Changes to a minibinder against an Actinomycetes universal stress protein

Target, universal stress protein: MTVAVAHHASGASAYVMEAAVDEAARRDTTLVVINVVTTKDLDTEEALRSGIGGLVEQAAAARGVDGVGWEVVIATSEDATIDDTATAILDAAEAAGAQMLVIGARRRSRVGKAFLGSVTQELLLDSSVPVLVVKDPVSA

Starting minibinder: QEYLLFRADADDDEYRVTFRYGGRTFAAGFPSSSSSSSSSSDAALRAIIALLFGDVRELSPDIAEAEYDGETYTWRAVDD

Backbone model:
Amino acid sequence: MTVAVAHHASGASAYVMEAAVDEAARRDTTLVVINVVTTKDLDTEEALRSGIGGLVEQAAAARGVDGVGWEVVIATSEDATIDDTATAILDAAEAAGAQMLVIGARRRSRVGKAFLGSVTQELLLDSSVPVLVVKDPVSA
Amino acid sequence: QEYLLFRADADDDEYRVTFRYGGRTFAAGFPSSSSSSSSSSDAALRAIIALLFGDVRELSPDIAEAEYDGETYTWRAVDD
């Protein structure tokens, strides 16, 4: 059993990664970071793994957590469509034996309205495991 | 609270959404409307947005209310 966290191409916020590290530590289990790429991005896999590892270590340090095992899963979305991206994340979480999926929800800065991204919507509706939604601060 | 734990379960005519708050589990169901102008999933998503970004208040130990964008959603406790 693991805790999975979805890492988007524009970078996961520190808040999302910190929550994921906390949950993995609390459950004494491995953190699996799922990063979705297209086939065009596969040449950067080692750089992606190294960068994600740095984010996990920064989050663990910020939370005062030692000894959380973590792994990176690079999942491929053929067309980068909303359905393909969410499916890739959910399939990777299932393959990793995740008991929980951690995602971010950003409050979009617009007059009077908050929105969820389309991938986030699909993850919430289609996940077979509980979804921990971490609220990110909204940039102005 | 900066994060909430959700579970959404679907069958043919309804989404049932649960979330944990204050050590309790609250739930609501979102059946498909006979009008079919609004899907069960759309209603569930709007209710989740209200919990995340709206005004949430506890009307009683067993009832929470979330208000956002002029809409109000009622959630009922299902366990302690």

All structures, and the direction of every shift in binding, came from computation and were not checked by experiment.

1. The first mutant combined p.Leu52Ala and p.Phe53Leu in the binder's first helix, and it ranked lower than the starting design, which remained the baseline. Leu52 had lain against target Leu116, Val133 and Lys135, whereas alanine reached only Leu116. Phe53 had spanned target Ala105, Arg107, Ala114 and Leu116; leucine gave up Ala105, added Phe115 and met Arg107 through a backbone hydrogen bond. The salt bridge from binder Asp69 to target Lys113 also went. Two smaller side chains probably filled this surface less well.

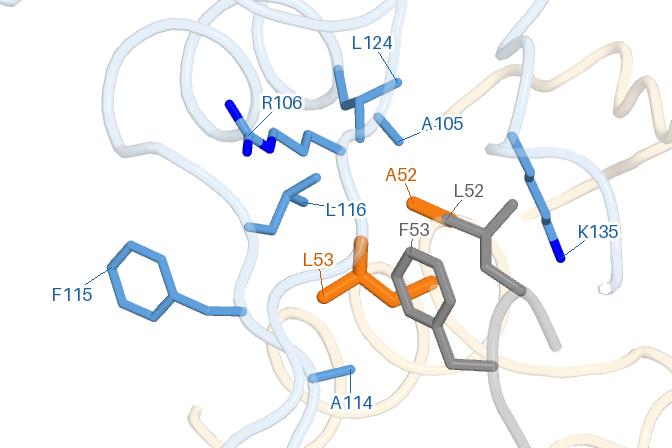
Changes p.Leu52Ala and p.Phe53Leu near target Ala114, Leu116 and Lys135, with old side chains in gray, new ones in orange and target residues in blue. In every panel, a dashed line is a polar contact in that particular model; the discussion ignores those that don't recur across predictions.

2. For p.Glu2Val with p.Phe53Ala, the predicted effect was strongly negative. Glu2, in the binder's N-terminal loop, had shared a main-chain hydrogen bond with target Lys135, which valine only brushed. Alanine at 53 merely grazed target Arg107, Ala114 and Lys135, as one would expect of a methyl group replacing a ring. Binder Tyr68 also let go of target Ala114. Either change could have driven the drop.

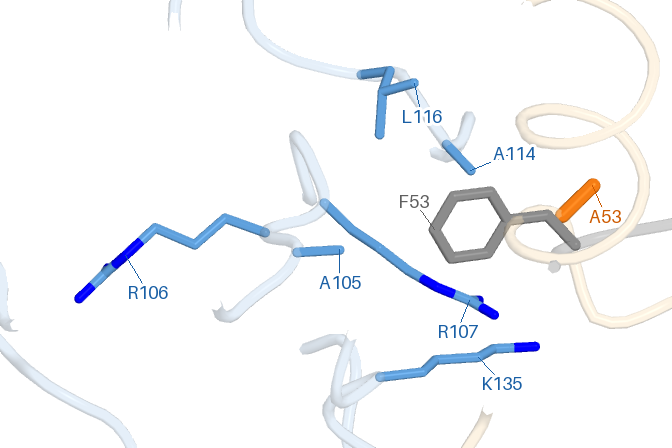
Change p.Phe53Ala, with target Ala105, Arg107, Ala114 and Leu116.

3. Pairing p.Arg7Asn with p.Phe53Leu weakened the modelled interaction. Arg7, on the binder's first strand, had rested on target Pro130 and hydrogen-bonded to the backbone of Ser128. Asparagine, perhaps too short to reach, held neither. Leu53 touched only target Ala114 and Phe115, a narrower footprint than that of the ring, and binder Ile49 lost target Leu116.

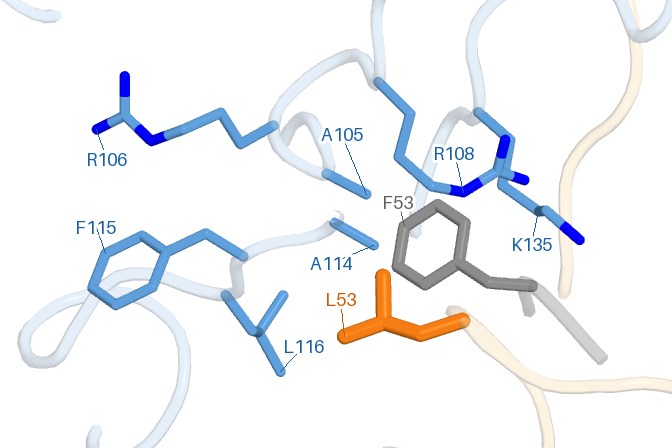
Change p.Phe53Leu, with target Ala105, Ala114, Phe115 and Leu116.

4. The mutant carrying p.Leu45Pro and p.Leu52Ala ranked far below the baseline. Leu45, in the first helix, had covered target Gln121 and Leu125, and proline kept only Leu125. Ala52 retained the backbone hydrogen bond to target Lys135 but none of the leucine's side-chain contacts. Proline has no amide hydrogen to donate within a helix, so strain may have compounded the loss of nonpolar surface.

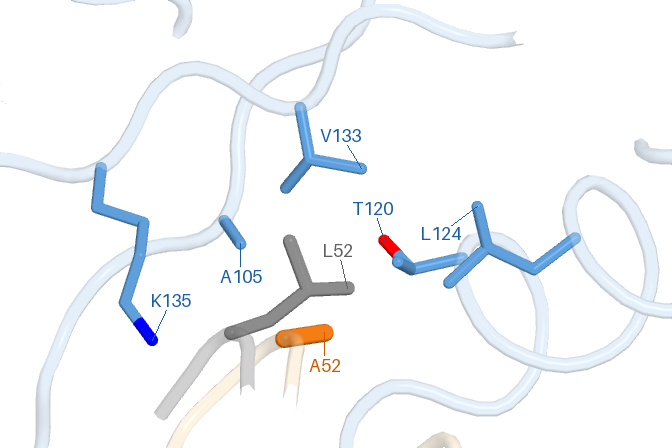
Change p.Leu52Ala near target Val133 and Lys135, with the old binder laid onto the new pose.

5. Together, p.Phe6Gln and p.Leu45Lys were expected to reduce affinity. Phe6 had tied the first strand to target Val131 by a main-chain hydrogen bond while its ring sat against Leu124 and Val133. Glutamine made no lasting contact, and further along the binder, Glu2 and Tyr3 lost their hold on the target too. Lys45 still lay against target Gln121 and Leu125, presumably through its aliphatic stem. The contacts pointed to a polar group being poorly suited to the hydrophobic site at 6, though the lysine may have contributed.

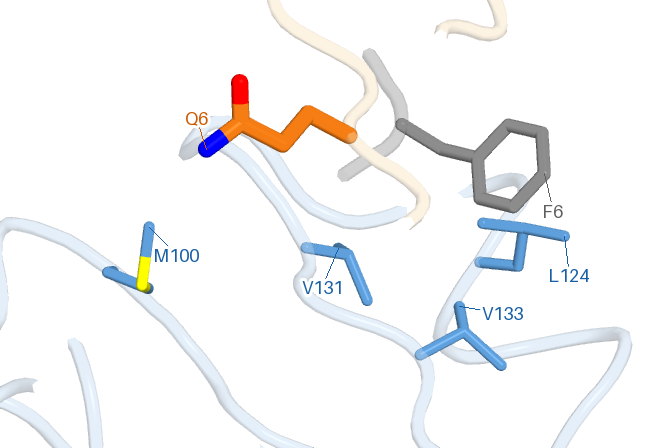
Change p.Phe6Gln, with target Leu124, Val131 and Val133.

6. With p.Leu5Ala and p.Leu52Ala, the modelled interaction got weaker. Leu5, on the first strand, had touched target Met100, Pro130 and Leu132; alanine kept just Leu132. Ala52 was again left with only its backbone bond to target Lys135. The pose also shifted: binder Leu4 now paired with target Lys135 instead of Val133, and binder Phe6 paired with Val133. That looked like a two-residue slip in strand register, suggesting that these side chains had helped to fix the alignment.

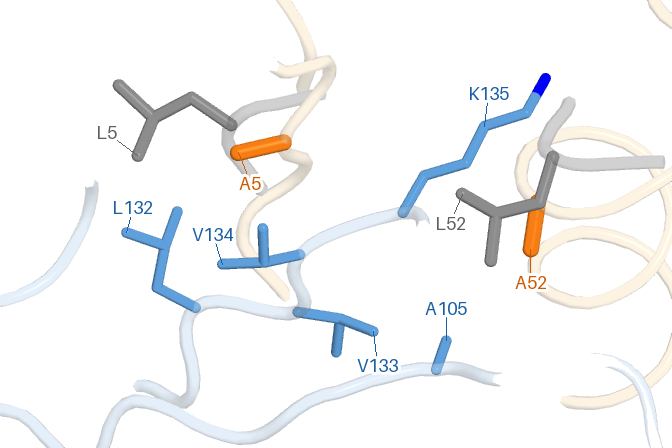
Changes p.Leu5Ala and p.Leu52Ala near target Leu132, Val133 and Lys135, with the old binder laid onto the new pose.

7. Next came p.Leu52Tyr with p.Phe53Leu, and this mutant ranked much lower. The binder could not be placed reliably, so there were no trustworthy new contacts to compare with the old ones around target Ala114, Leu116 and Val133. Tyrosine may have been too bulky for the space Leu52 occupied, but that remained a guess.

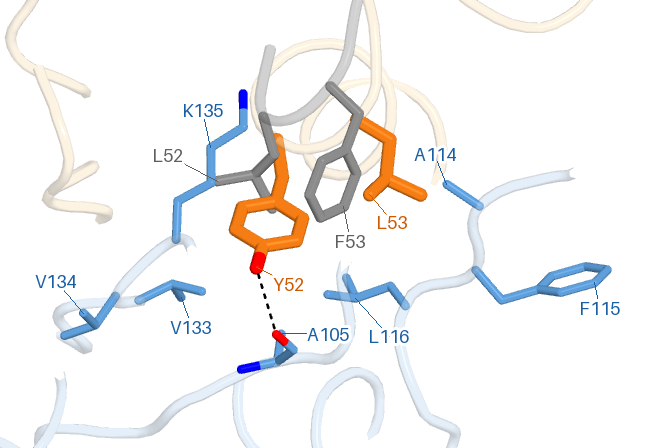
Changes p.Leu52Tyr and p.Phe53Leu, with target Ala114, Leu116, Val133 and Lys135.

8. The combination of p.Ala8His and p.Ala10Lys was expected to enhance affinity, and this mutant became the baseline. Ala8, on the first strand, had only skimmed target Leu124, Leu125 and Ser127. Histidine made no persistent contact, and neither did the old or new residue at loop position 10. Elsewhere, binder Leu4 gained side-chain contact with target Val133 and binder Ile49 with Ala114 and Phe115, while binder Leu5 lost Met100 and Phe6 lost Val133. The benefit may have been indirect; the contacts at the changed sites did not explain it.

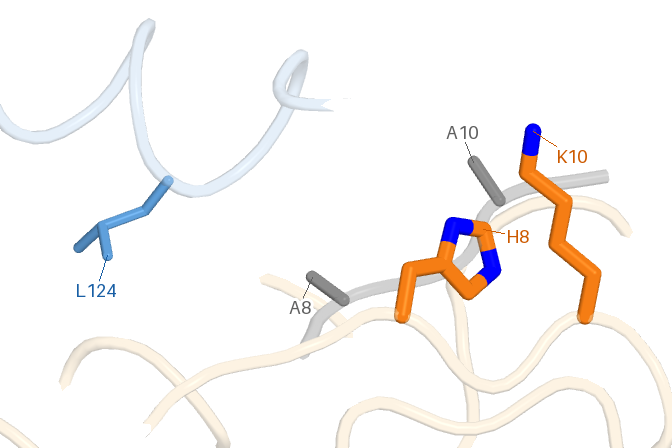
Changes p.Ala8His and p.Ala10Lys, with target Leu124.

9. On that baseline, p.Pro31Ala plus p.Phe53Tyr had a negative predicted effect. Position 31, on the binder's third strand, stayed clear of the target with either residue. Phe53 had been nestling among target Arg106, Arg107, Ala114 and Lys135. Tyrosine hydrogen-bonded to the backbone of Arg106 and kept Arg107 and Ala114, but lost Lys135, and binder Ile49 lost target Phe115. The new bond may not have repaid the cost of accommodating a hydroxyl, although removing the proline could also have affected the fold.

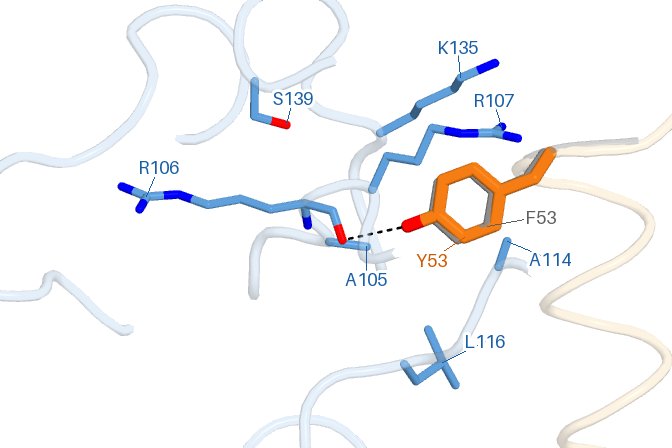
Change p.Phe53Tyr, with target Arg106, Arg107, Ala114 and Lys135.

10. Introducing p.Leu5Tyr and p.Ser41Ala gave a mutant that ranked lower. Leu5 had sat on target Pro130 and Leu132. Tyrosine kept Leu132, reached Met100 and hydrogen-bonded to Glu23, but left Pro130. In the first helix, Ser41 had leaned on target Leu125, which alanine scarcely met, and binder Ile49 again lost target Phe115. The added contacts apparently did not offset these losses.

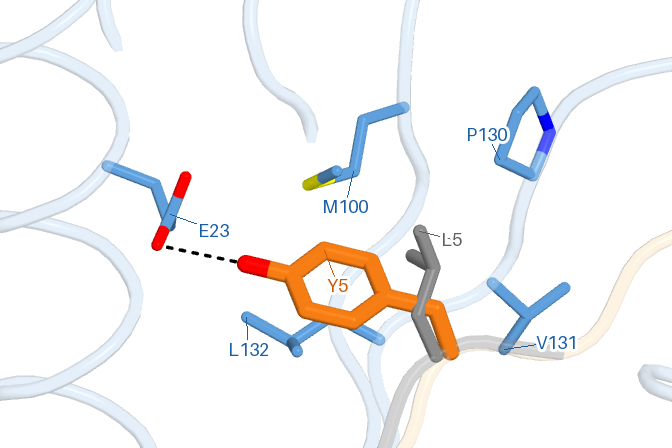
Change p.Leu5Tyr, with target Glu23, Met100, Pro130 and Leu132.

11. Changes p.Leu4Met and p.Tyr15Trp were together expected to reduce affinity. Met4 preserved both the main-chain hydrogen bond and the side-chain contact with target Val133. Trp15, on the binder's second strand, lay against target Leu125 as tyrosine had. The contacts therefore gave no explanation, though the flexibility of methionine or the bulk of tryptophan might have carried a cost.

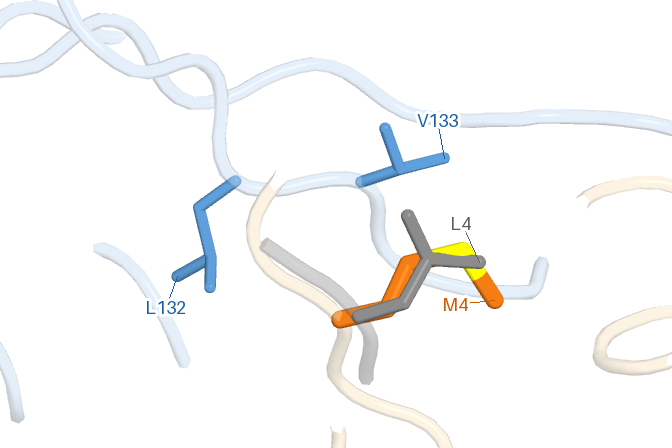
Change p.Leu4Met, with target Leu132 and Val133.

12. When p.Leu5Ala was joined by p.Leu52Ile, the modelled interaction got much weaker. Ala5 lost target Pro130 and Leu132 and only glanced off Val131. Ile52 kept the leucine's backbone hydrogen bond and side-chain contact with target Lys135. The visible damage was thus at position 5, where alanine was probably too small, but a beta-branched residue is also less comfortable in a helix and Ile52 may have shared the blame.

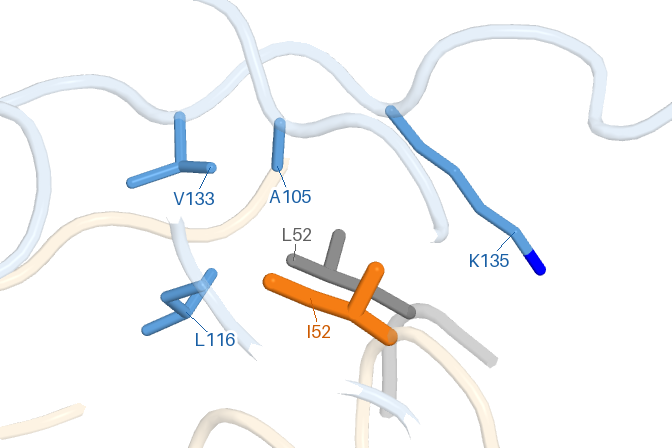
Change p.Leu52Ile, with target Leu116, Val133 and Lys135.

13. For p.Tyr15Phe with p.Ala43Leu, the predicted effect was positive, and the mutant took over as the baseline. Phe15 lay against target Leu125 just as Tyr15 had, and helix position 43 had no regular contact with the target before or after. Dropping a hydroxyl beside a leucine could have made the patch more uniformly nonpolar, or Leu43 could have steadied the binder itself. The unchanged contacts could not distinguish these possibilities.

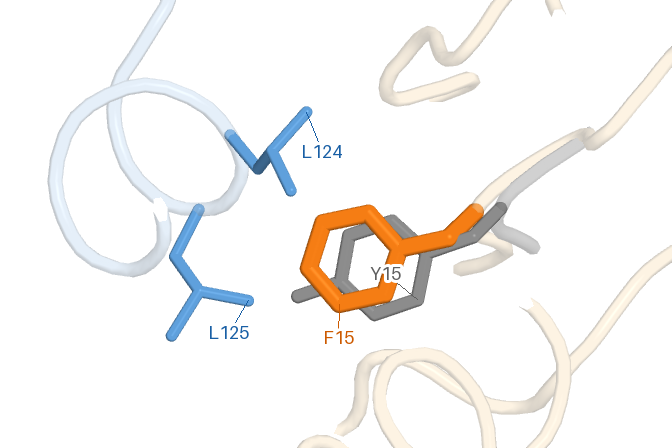
Change p.Tyr15Phe, with target Leu124 and Leu125.

14. The mutant with p.Tyr3Val and p.Phe6Val ranked about level with the baseline and was not carried forward. On the first strand, Val3 kept target Leu132 but lost the tyrosine's contact with Val134. Val6 maintained both the contact with target Leu124 and the main-chain bond to Val131, and binder Phe53 gained target Leu116. Valine is nonpolar and favors strands, which may be why it held on at 6 where glutamine had not. Neither ring appeared essential.

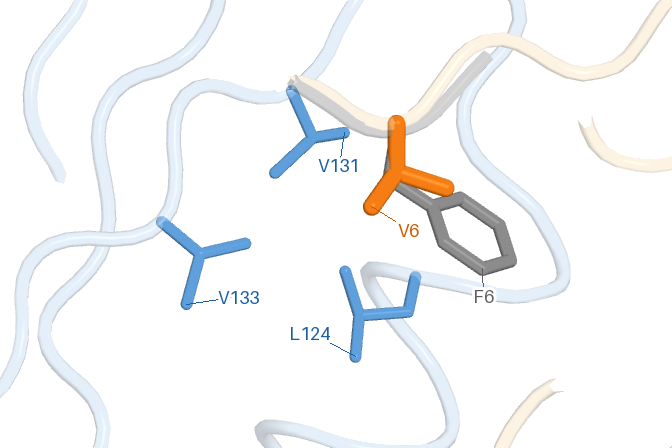
Change p.Phe6Val, with target Leu124, Val131 and Val133.

15. Combining p.Glu2Asp with p.Phe15Lys was expected to reduce affinity sharply. Aspartate kept the negative charge but lost the main-chain hydrogen bond to target Lys135, as valine had. Lys15 made only marginal contact with target Leu125, and binder Ser41 lost that residue too, although binder Asp42 picked it up. Charged groups were probably poor company for this leucine, and the end of the strand pairing had loosened at the same time.

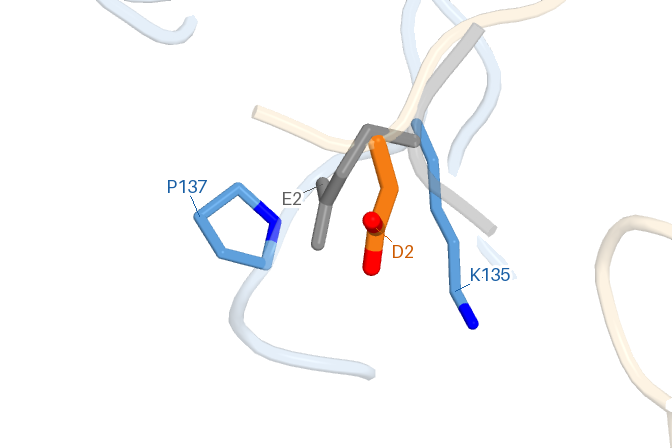
Change p.Glu2Asp, with target Lys135 and Pro137.

16. With p.His8Thr and p.Ser41Leu, the predicted effect was negative. Histidine had been at most in faint contact with target Leu125 and Ser127, whereas threonine hydrogen-bonded to the backbone of Leu124 and Leu125. Leu41 touched target Leu125 as serine had. Binder Lys10 gained a salt bridge to target Asp126 and binder Phe6 regained Val133, but binder Leu4 lost its side-chain contact with Val133 and Phe53 lost Lys135. The contacts did not clearly account for the result; the new polar bonds may have done little more than replace bonds to water.

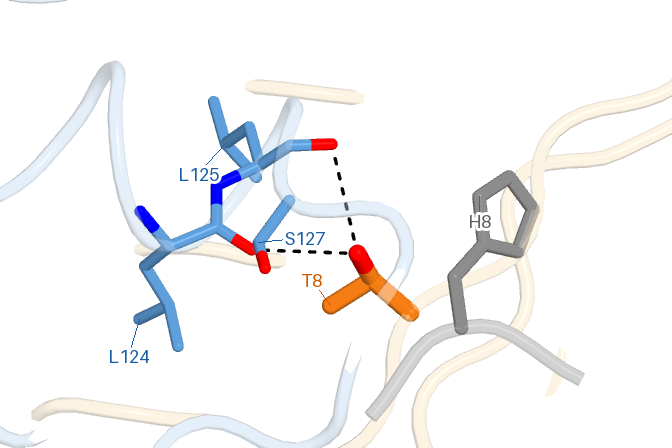
Change p.His8Thr, with target Leu124, Leu125 and Ser127.

17. The pair p.Leu4Asn and p.Leu52Asn left the modelled interaction far weaker. Asn4 kept the main-chain bond to target Val133 but lost the side-chain contact. Asn52 touched target Ala105 and gave up the backbone bond to Lys135. Binder Arg7 also lost target Pro130, and binder Phe53 lost Lys135. Asparagine is close to leucine in size, so its polarity, along with its weaker fit to strands and helices, was a likely cause.

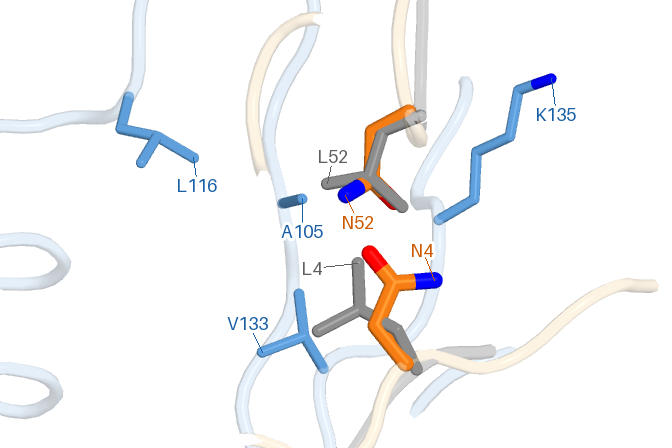
Changes p.Leu4Asn and p.Leu52Asn, with target Ala105, Val133 and Lys135.

The best design was mutant 13, which carried p.Ala8His, p.Ala10Lys, p.Tyr15Phe and p.Ala43Leu. It ranked far higher than the starting design, and its interface was modelled with confidence.

Final minibinder: QEYLLFRHDKDDDEFRVTFRYGGRTFAAGFPSSSSSSSSSSDLALRAIIALLFGDVRELSPDIAEAEYDGETYTWRAVDD

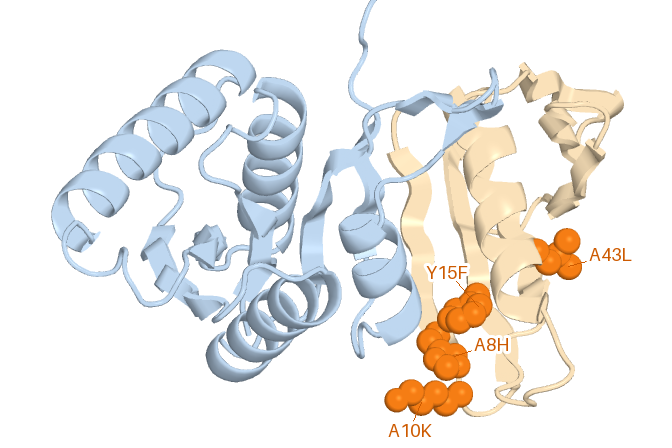
The whole final complex, with the target in pale blue, the binder in pale orange and the side chains that differ from the start as orange spheres.

The predictions favored a binder that paired its first strand with the target's, using main-chain hydrogen bonds from binder positions 2, 4 and 6 to target Lys135, Val133 and Val131. They favored Glu2, leucines at 4 and 5, and a nonpolar residue at 6, with Arg7 resting on target Pro130. Valines at 3 and 6 were tolerated together. Around target Leu125, the preferred binder residues were Phe15, Ser41 and Leu45. Further along the helix, Ile49, Leu52 and Phe53 covered the target's Arg106 to Leu116 segment and Lys135, supported by binder Tyr68 on Ala114 and the salt bridge from binder Asp69 to Lys113. Every mutant that replaced Leu5, Leu52 or Phe53 ranked lower, even with similar side chains.

The predictions argued against trimming those three anchors to alanine, putting proline in the helix, or placing polar or charged groups at binder positions 4, 6, 15 and 52. Extra hydrogen bonds were no guarantee of a higher rank. Both predicted gains came from changes at or beyond the edge of the interface that left the anchors in place. Because changes always came in pairs, each single-position preference remained an inference.